Side-chain changes in an antibody Fv directed at an Imm33 domain protein

The antibody Fv covers a surface of the Immunity protein Imm33 domain-containing protein from Actinomycetes that is made of several strands, a short helical segment and neighbouring loops. Aromatic and aliphatic side chains lie there among charged ones. All structures and binding effects described here are computed, and none has been measured.

Target sequence: MGTFDCIPRAGGCVVSKNVINGVAPVRWMVRHEPLNPMDNGWRVFSGIDTDEFIADPHNMAVVDYNTLCDIEPACIPVFALPAGSDIQLIIDDEGRRRWFDSNSGDELLF

Starting Fv: VH: QITLKESGPTLVKPTQTLTLTCTFSGFKRLFGGTAISWIRQPPGKALEWLALIEWDDSTENNPSLKSRLTVTKDTSKNQVVLTMTNMDPVDTATYYCARSRSQRGFRYWGQGTLVTVSS VL: DIQMTQSPSSLSTSVGDRVTITCRASQGIKNGLAWYQQKPGKAPKLLIYEVLYLQSGVASRFSGSGSGTDFTFTISSLQPEDVATYFCQQRYSSPPTFGQGTKLEIK

Numbering runs sequentially along each chain. Binder residues are marked heavy or light, and all others belong to the target. Initially, heavy CDR-H1 lies against Gln88, Phe100 and the loop around Ser104, while heavy CDR-H3 reaches Trp28, Asp51 and Asp86. The light chain covers His32, Leu35 and the helical segment around Ala55. Each step is compared with the reference, the best design up to that point.

Step 1, light N31I, is predicted to leave binding about the same and is not kept. In CDR-L1, isoleucine touches Ala55 and Pro57 as asparagine does and preserves the hydrogen bond to Ala55, which uses only backbone atoms. Hydrogen bonds to Gln88 and His32 are lost elsewhere.

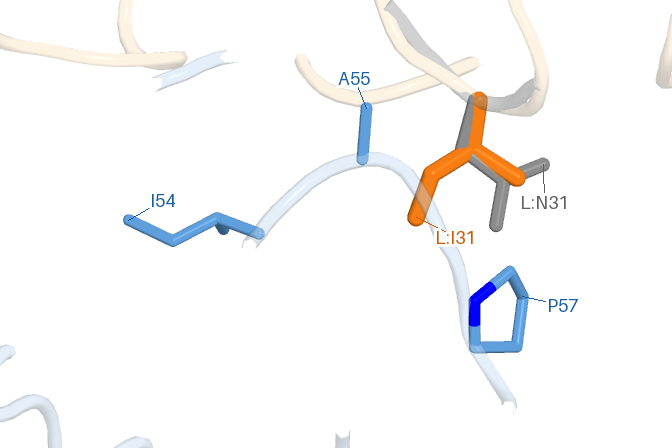
Light N31I, with the old side chain in gray, the new one in orange, and target Ile54, Ala55 and Pro57 in blue. Only one of the repeated predictions is pictured each time, with dashes for its possible hydrogen bonds; the discussion ignores those that don't recur across predictions.

In step 2, light Y53H is predicted to weaken binding. The CDR-L2 tyrosine rests against His32 and Leu35 and hydrogen-bonds to Arg43. The more polar histidine may suit this patch less well, but the variant cannot be placed reliably.

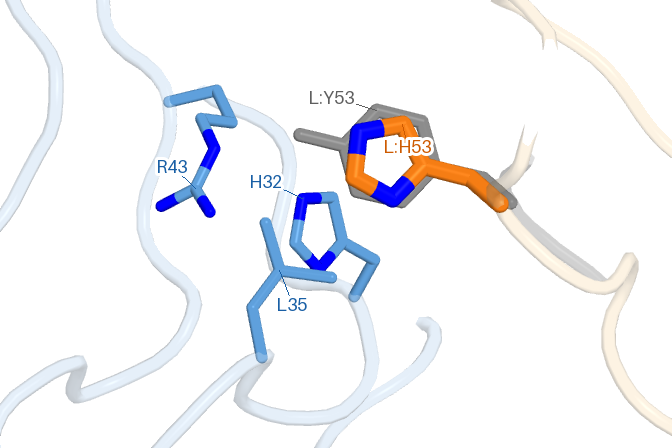
Light Y53H beside target His32, Leu35 and Arg43.

Step 3 introduces heavy Q103F, which is predicted to strengthen binding and enters the reference. Glutamine at this CDR-H3 position hydrogen-bonds to Asp51 and touches Ile54. Phenylalanine gives up Asp51 but nestles among Trp28, Val30, Arg43, Phe45 and Ile54. Filling this largely hydrophobic pocket apparently outweighs that loss, along with lost links from heavy Gly32 to Gln88 and light Tyr49 to His32.

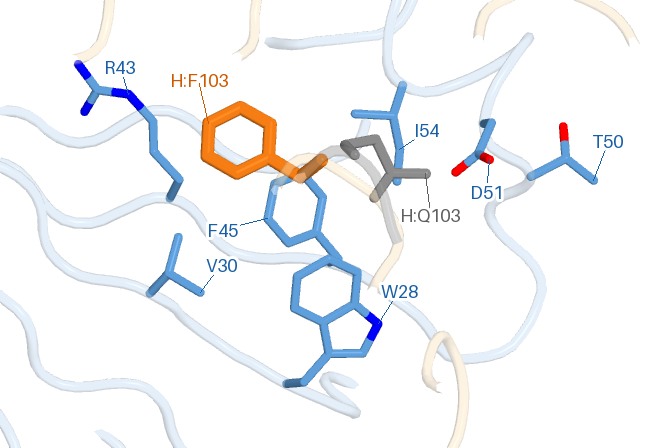
Heavy Q103F among target Trp28, Val30, Arg43, Phe45, Asp51 and Ile54.

Step 4, heavy F27T/light N31Y, is predicted to weaken binding greatly. In the reference, heavy Phe27 touches Ser104 and light Asn31 bonds to the Ala55 backbone. The variant has no dependable binding arrangement, and neither change can be singled out.

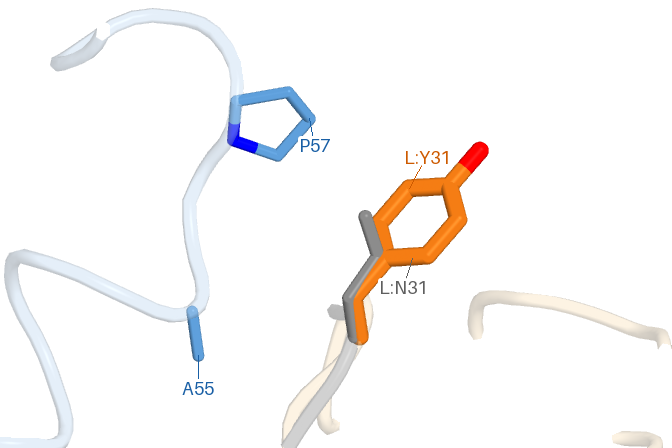
Light N31Y beside target Ala55 and Pro57.

Heavy R29L, in step 5, is predicted to weaken binding. The CDR-H1 arginine only grazes Phe100 and Gly105, and leucine makes no lasting contact. A salt bridge between heavy Arg104 and Asp86 disappears, suggesting an indirect effect.

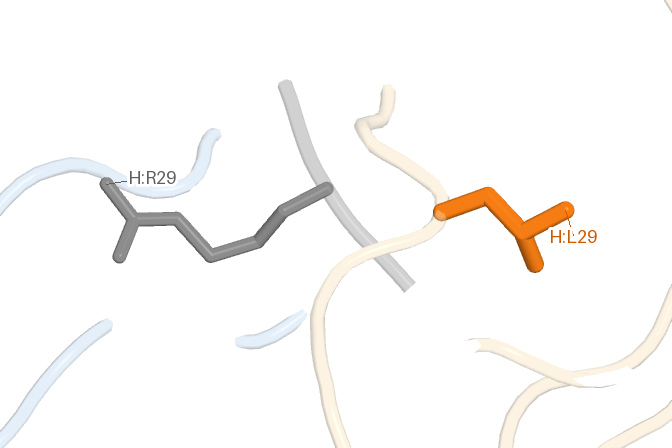
Heavy R29L, with the old binder laid onto the new pose.

For step 6, heavy F103M/Y108T is predicted to weaken binding. Methionine keeps Trp28 and Ile54 but exchanges Val30, Arg43 and Phe45 for the acidic Asp49 and Asp51. Threonine loses the tyrosine's contact with Asn103, and heavy Ser102 no longer bonds to Asp51. Poorer pocket filling is plausible, although either change could be responsible.

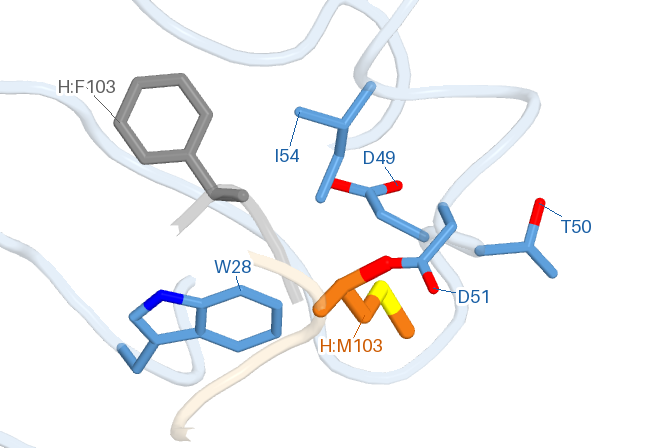
Heavy F103M near target Trp28, Asp49, Asp51 and Ile54, with the old binder laid onto the new pose.

Step 7, light I29F, is predicted to weaken binding sharply. Isoleucine scarcely reaches Ala55, and the variant's placement is uncertain. The bulkier ring might distort CDR-L1, but the contacts do not establish a cause.

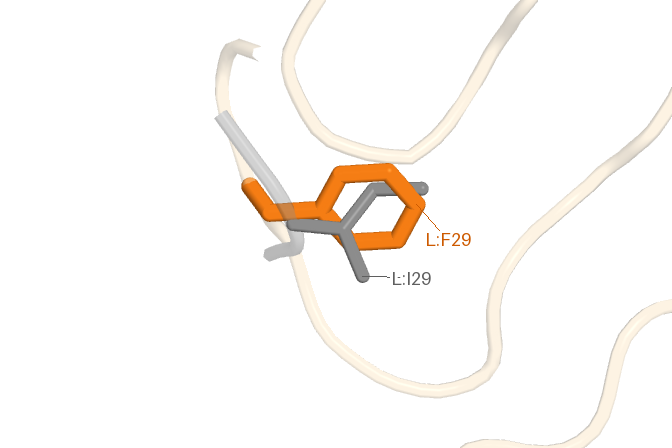
Light I29F, with the variant laid onto the earlier design's pose.

In step 8, heavy R107N is predicted to strengthen binding and is carried forward. The CDR-H3 arginine only brushes Asn103, and asparagine has no stable target partner. Heavy Gly32 regains its backbone hydrogen bond to Gln88, so the benefit may come from how the loops settle.

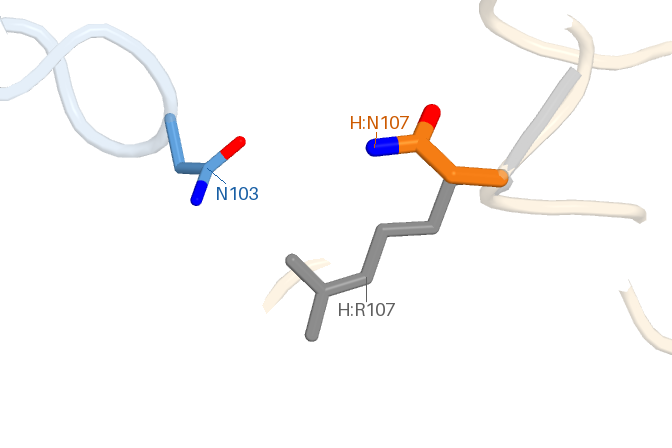
Heavy R107N near target Asn103.

With light N31L in step 9, predicted binding is essentially unchanged, and the reference stands. Leucine preserves the backbone bond to Ala55 and adds nonpolar contact with Ala55 and Pro57. The loss of heavy Gly32's bond to Gln88 may offset that gain.

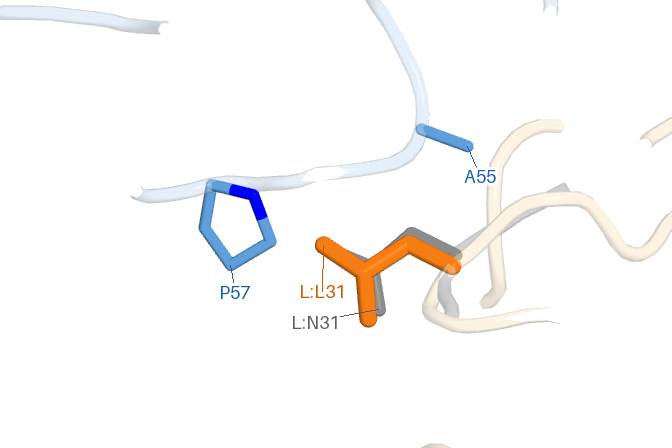
Light N31L beside target Ala55 and Pro57.

Step 10 brings heavy F103K, which is predicted to weaken binding greatly. Lysine still touches Phe45 and Ile54 but loses Val30 and Arg43. A flexible, positively charged chain is probably a poor substitute for a ring in a hydrophobic pocket bordered by arginine.

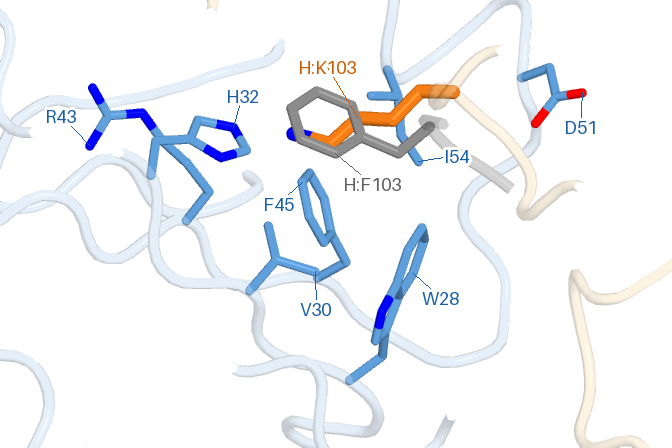
Heavy F103K among target Trp28, Val30, Arg43, Phe45 and Ile54.

Light K30N/N31I, in step 11, is predicted to weaken binding severely. Light Asn30 stays against Ala55 and Asp56 without the lysine's salt bridge to Asp56, while light Ile31 adds contact with Ala55 and Pro57. Heavy Gly32 also loses Gln88, and heavy Phe103 loses Arg43. Because light N31I alone is neutral in an earlier background, suspicion falls on light K30N or the combination.

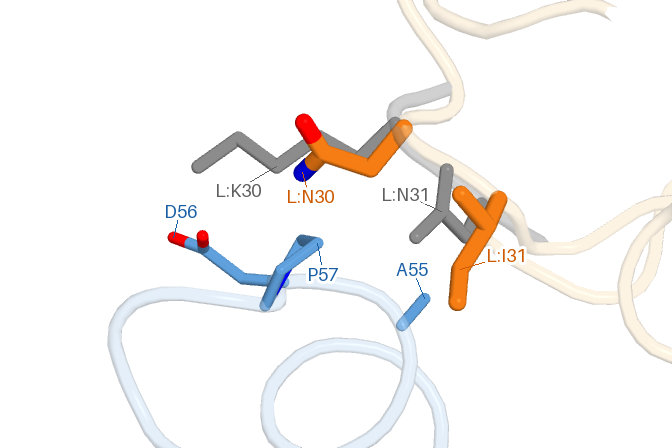
Light K30N/N31I beside target Ala55, Asp56 and Pro57.

Step 12, heavy G32V, is predicted to strengthen binding and joins the reference. The backbone hydrogen bond to Gln88 persists, and the new side chain meets Arg27 and Gly47. Valine seems to fill space that glycine leaves empty beside CDR-H1, although heavy Arg99 loses a hydrogen bond to Asn103.

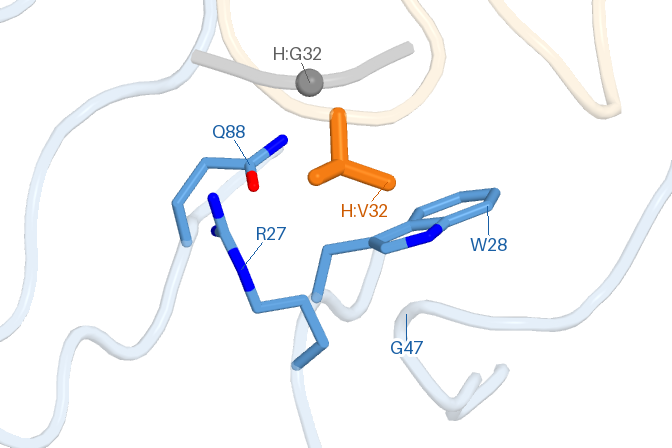
Heavy G32V with target Arg27, Trp28, Gly47 and Gln88.

In step 13, light K30Y/Y53I is predicted to strengthen binding, and both changes are kept. Light Tyr30 forgoes the salt bridge but spreads across Ala55, Asp56 and now Pro57. Light Ile53 retains His32 while giving up Leu35 and the hydrogen bond to Arg43, and heavy Phe103 gains contact with His32. Broader packing may compensate for the lost polar interactions, though the two contributions cannot be separated.

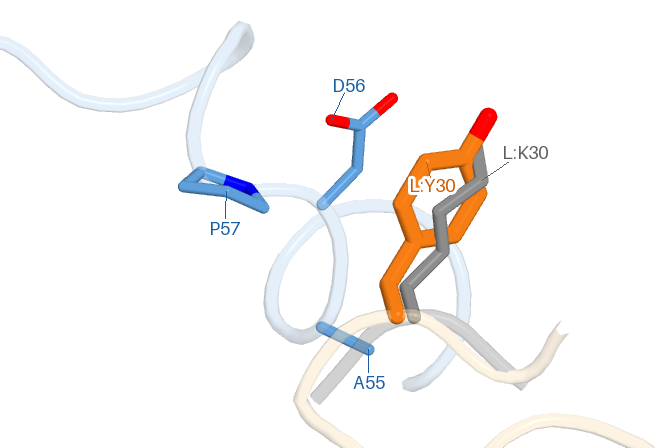
Light K30Y beside target Ala55, Asp56 and Pro57.

Step 14 combines heavy F31Y/S102L and is predicted to weaken binding greatly. Tyrosine keeps the phenylalanine's contacts with Gln88 and target Ser102 but loses Phe100 and Gly105. Heavy Leu102 lies against Trp28, Thr50 and Asp51, yet cannot hydrogen-bond to Asp51 as serine does. Heavy Val32 also loses Gly47. Either an ill-fitting tyrosine hydroxyl or a nonpolar group against a carboxylate could account for the result.

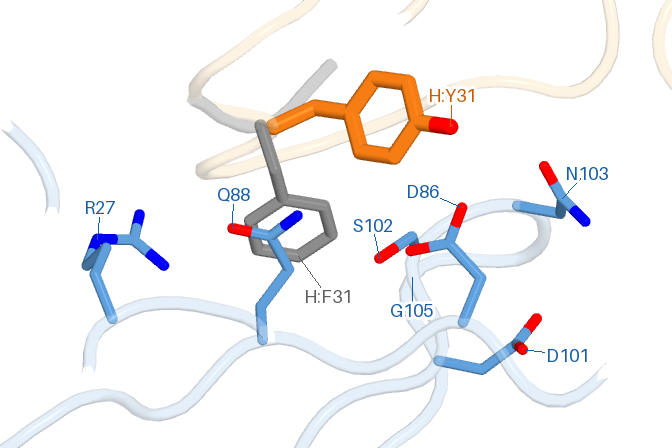
Heavy F31Y with target residues including Gln88, Ser102 and Gly105.

Heavy G26T, in step 15, is predicted to weaken binding sharply. Glycine only skims Asn103 and Ser104, and threonine only Asn103. Nearby, heavy Phe27 loses Ser104 and heavy Phe31 loses Gln88 and Phe100, although heavy Arg99 regains its bond to Asn103. Glycine may permit a backbone shape that holds the CDR-H1 rings in place.

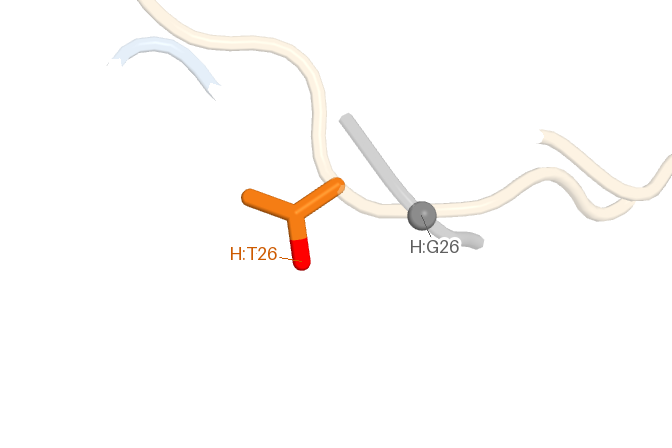
Heavy G26T, with the old binder laid onto the new pose.

Step 16, heavy R104I/light N31L, is predicted to strengthen binding and becomes the reference. Heavy Arg104 has only glancing contact with Val30, Gly84, Ser85 and Asp86, and isoleucine just brushes Val30. Light Leu31 keeps the Ala55 backbone bond and adds Pro57. Heavy Arg101 gains a hydrogen bond to target Ser102, while heavy Arg99 switches from the backbone of Asn103 to its side chain. Light N31L alone is neutral in step 9, which hints at a role for the CDR-H3 change, but the background now differs.

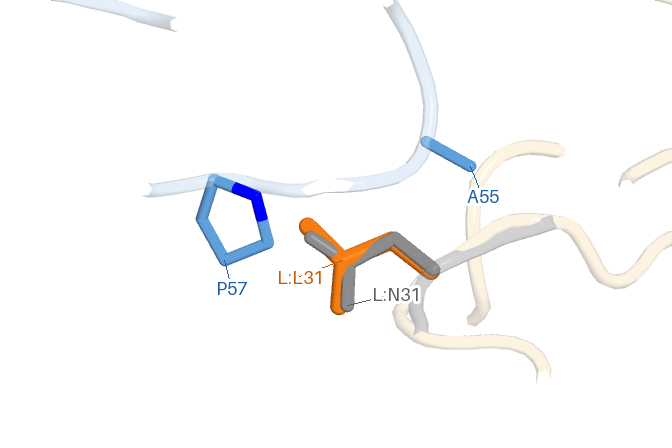
Light N31L next to target Ala55 and Pro57.

The best design overall carries heavy G32V/Q103F/R104I/R107N and light K30Y/N31L/Y53I. Together these changes are predicted to strengthen binding greatly over the start, and the interface is modelled with confidence.

Final Fv: VH: QITLKESGPTLVKPTQTLTLTCTFSGFKRLFVGTAISWIRQPPGKALEWLALIEWDDSTENNPSLKSRLTVTKDTSKNQVVLTMTNMDPVDTATYYCARSRSFIGFNYWGQGTLVTVSS VL: DIQMTQSPSSLSTSVGDRVTITCRASQGIYLGLAWYQQKPGKAPKLLIYEVLILQSGVASRFSGSGSGTDFTFTISSLQPEDVATYFCQQRYSSPPTFGQGTKLEIK

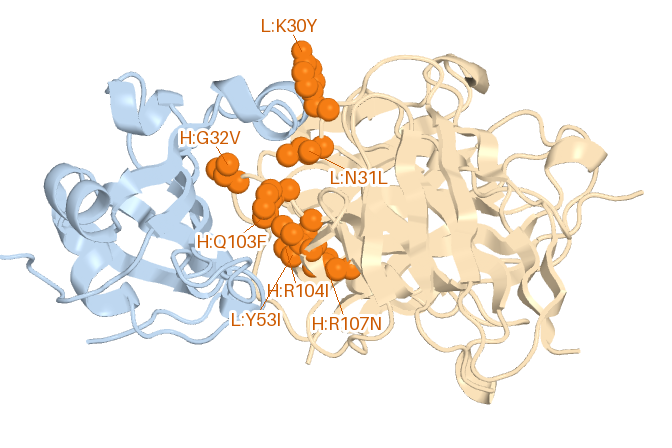
The whole final complex, with the target in pale blue, the binder in pale orange and the side chains that differ from the start as orange spheres.

The predictions favor an aromatic ring at heavy 103, in the pocket lined by Trp28, Val30, Phe45 and Ile54, and a small hydrophobic side chain at heavy 32. Around these, they support keeping heavy Phe31 against Phe100 and polar partners for the target's acids: heavy Lys28 for Asp106, heavy Arg101 for Asp86, and heavy Ser102 and light Arg91 for Asp51. Asparagine is preferred to arginine at heavy 107. Tyrosine at light 30 and aliphatic residues at light 31, light 53 and heavy 104 are favored, though only as parts of paired changes.

The predictions argue against lysine in the hydrophobic pocket and histidine at light 53. They also favor leaving heavy Gly26, heavy Arg29 and light Ile29 alone, since these residues hardly contact the target but may shape the loops that do.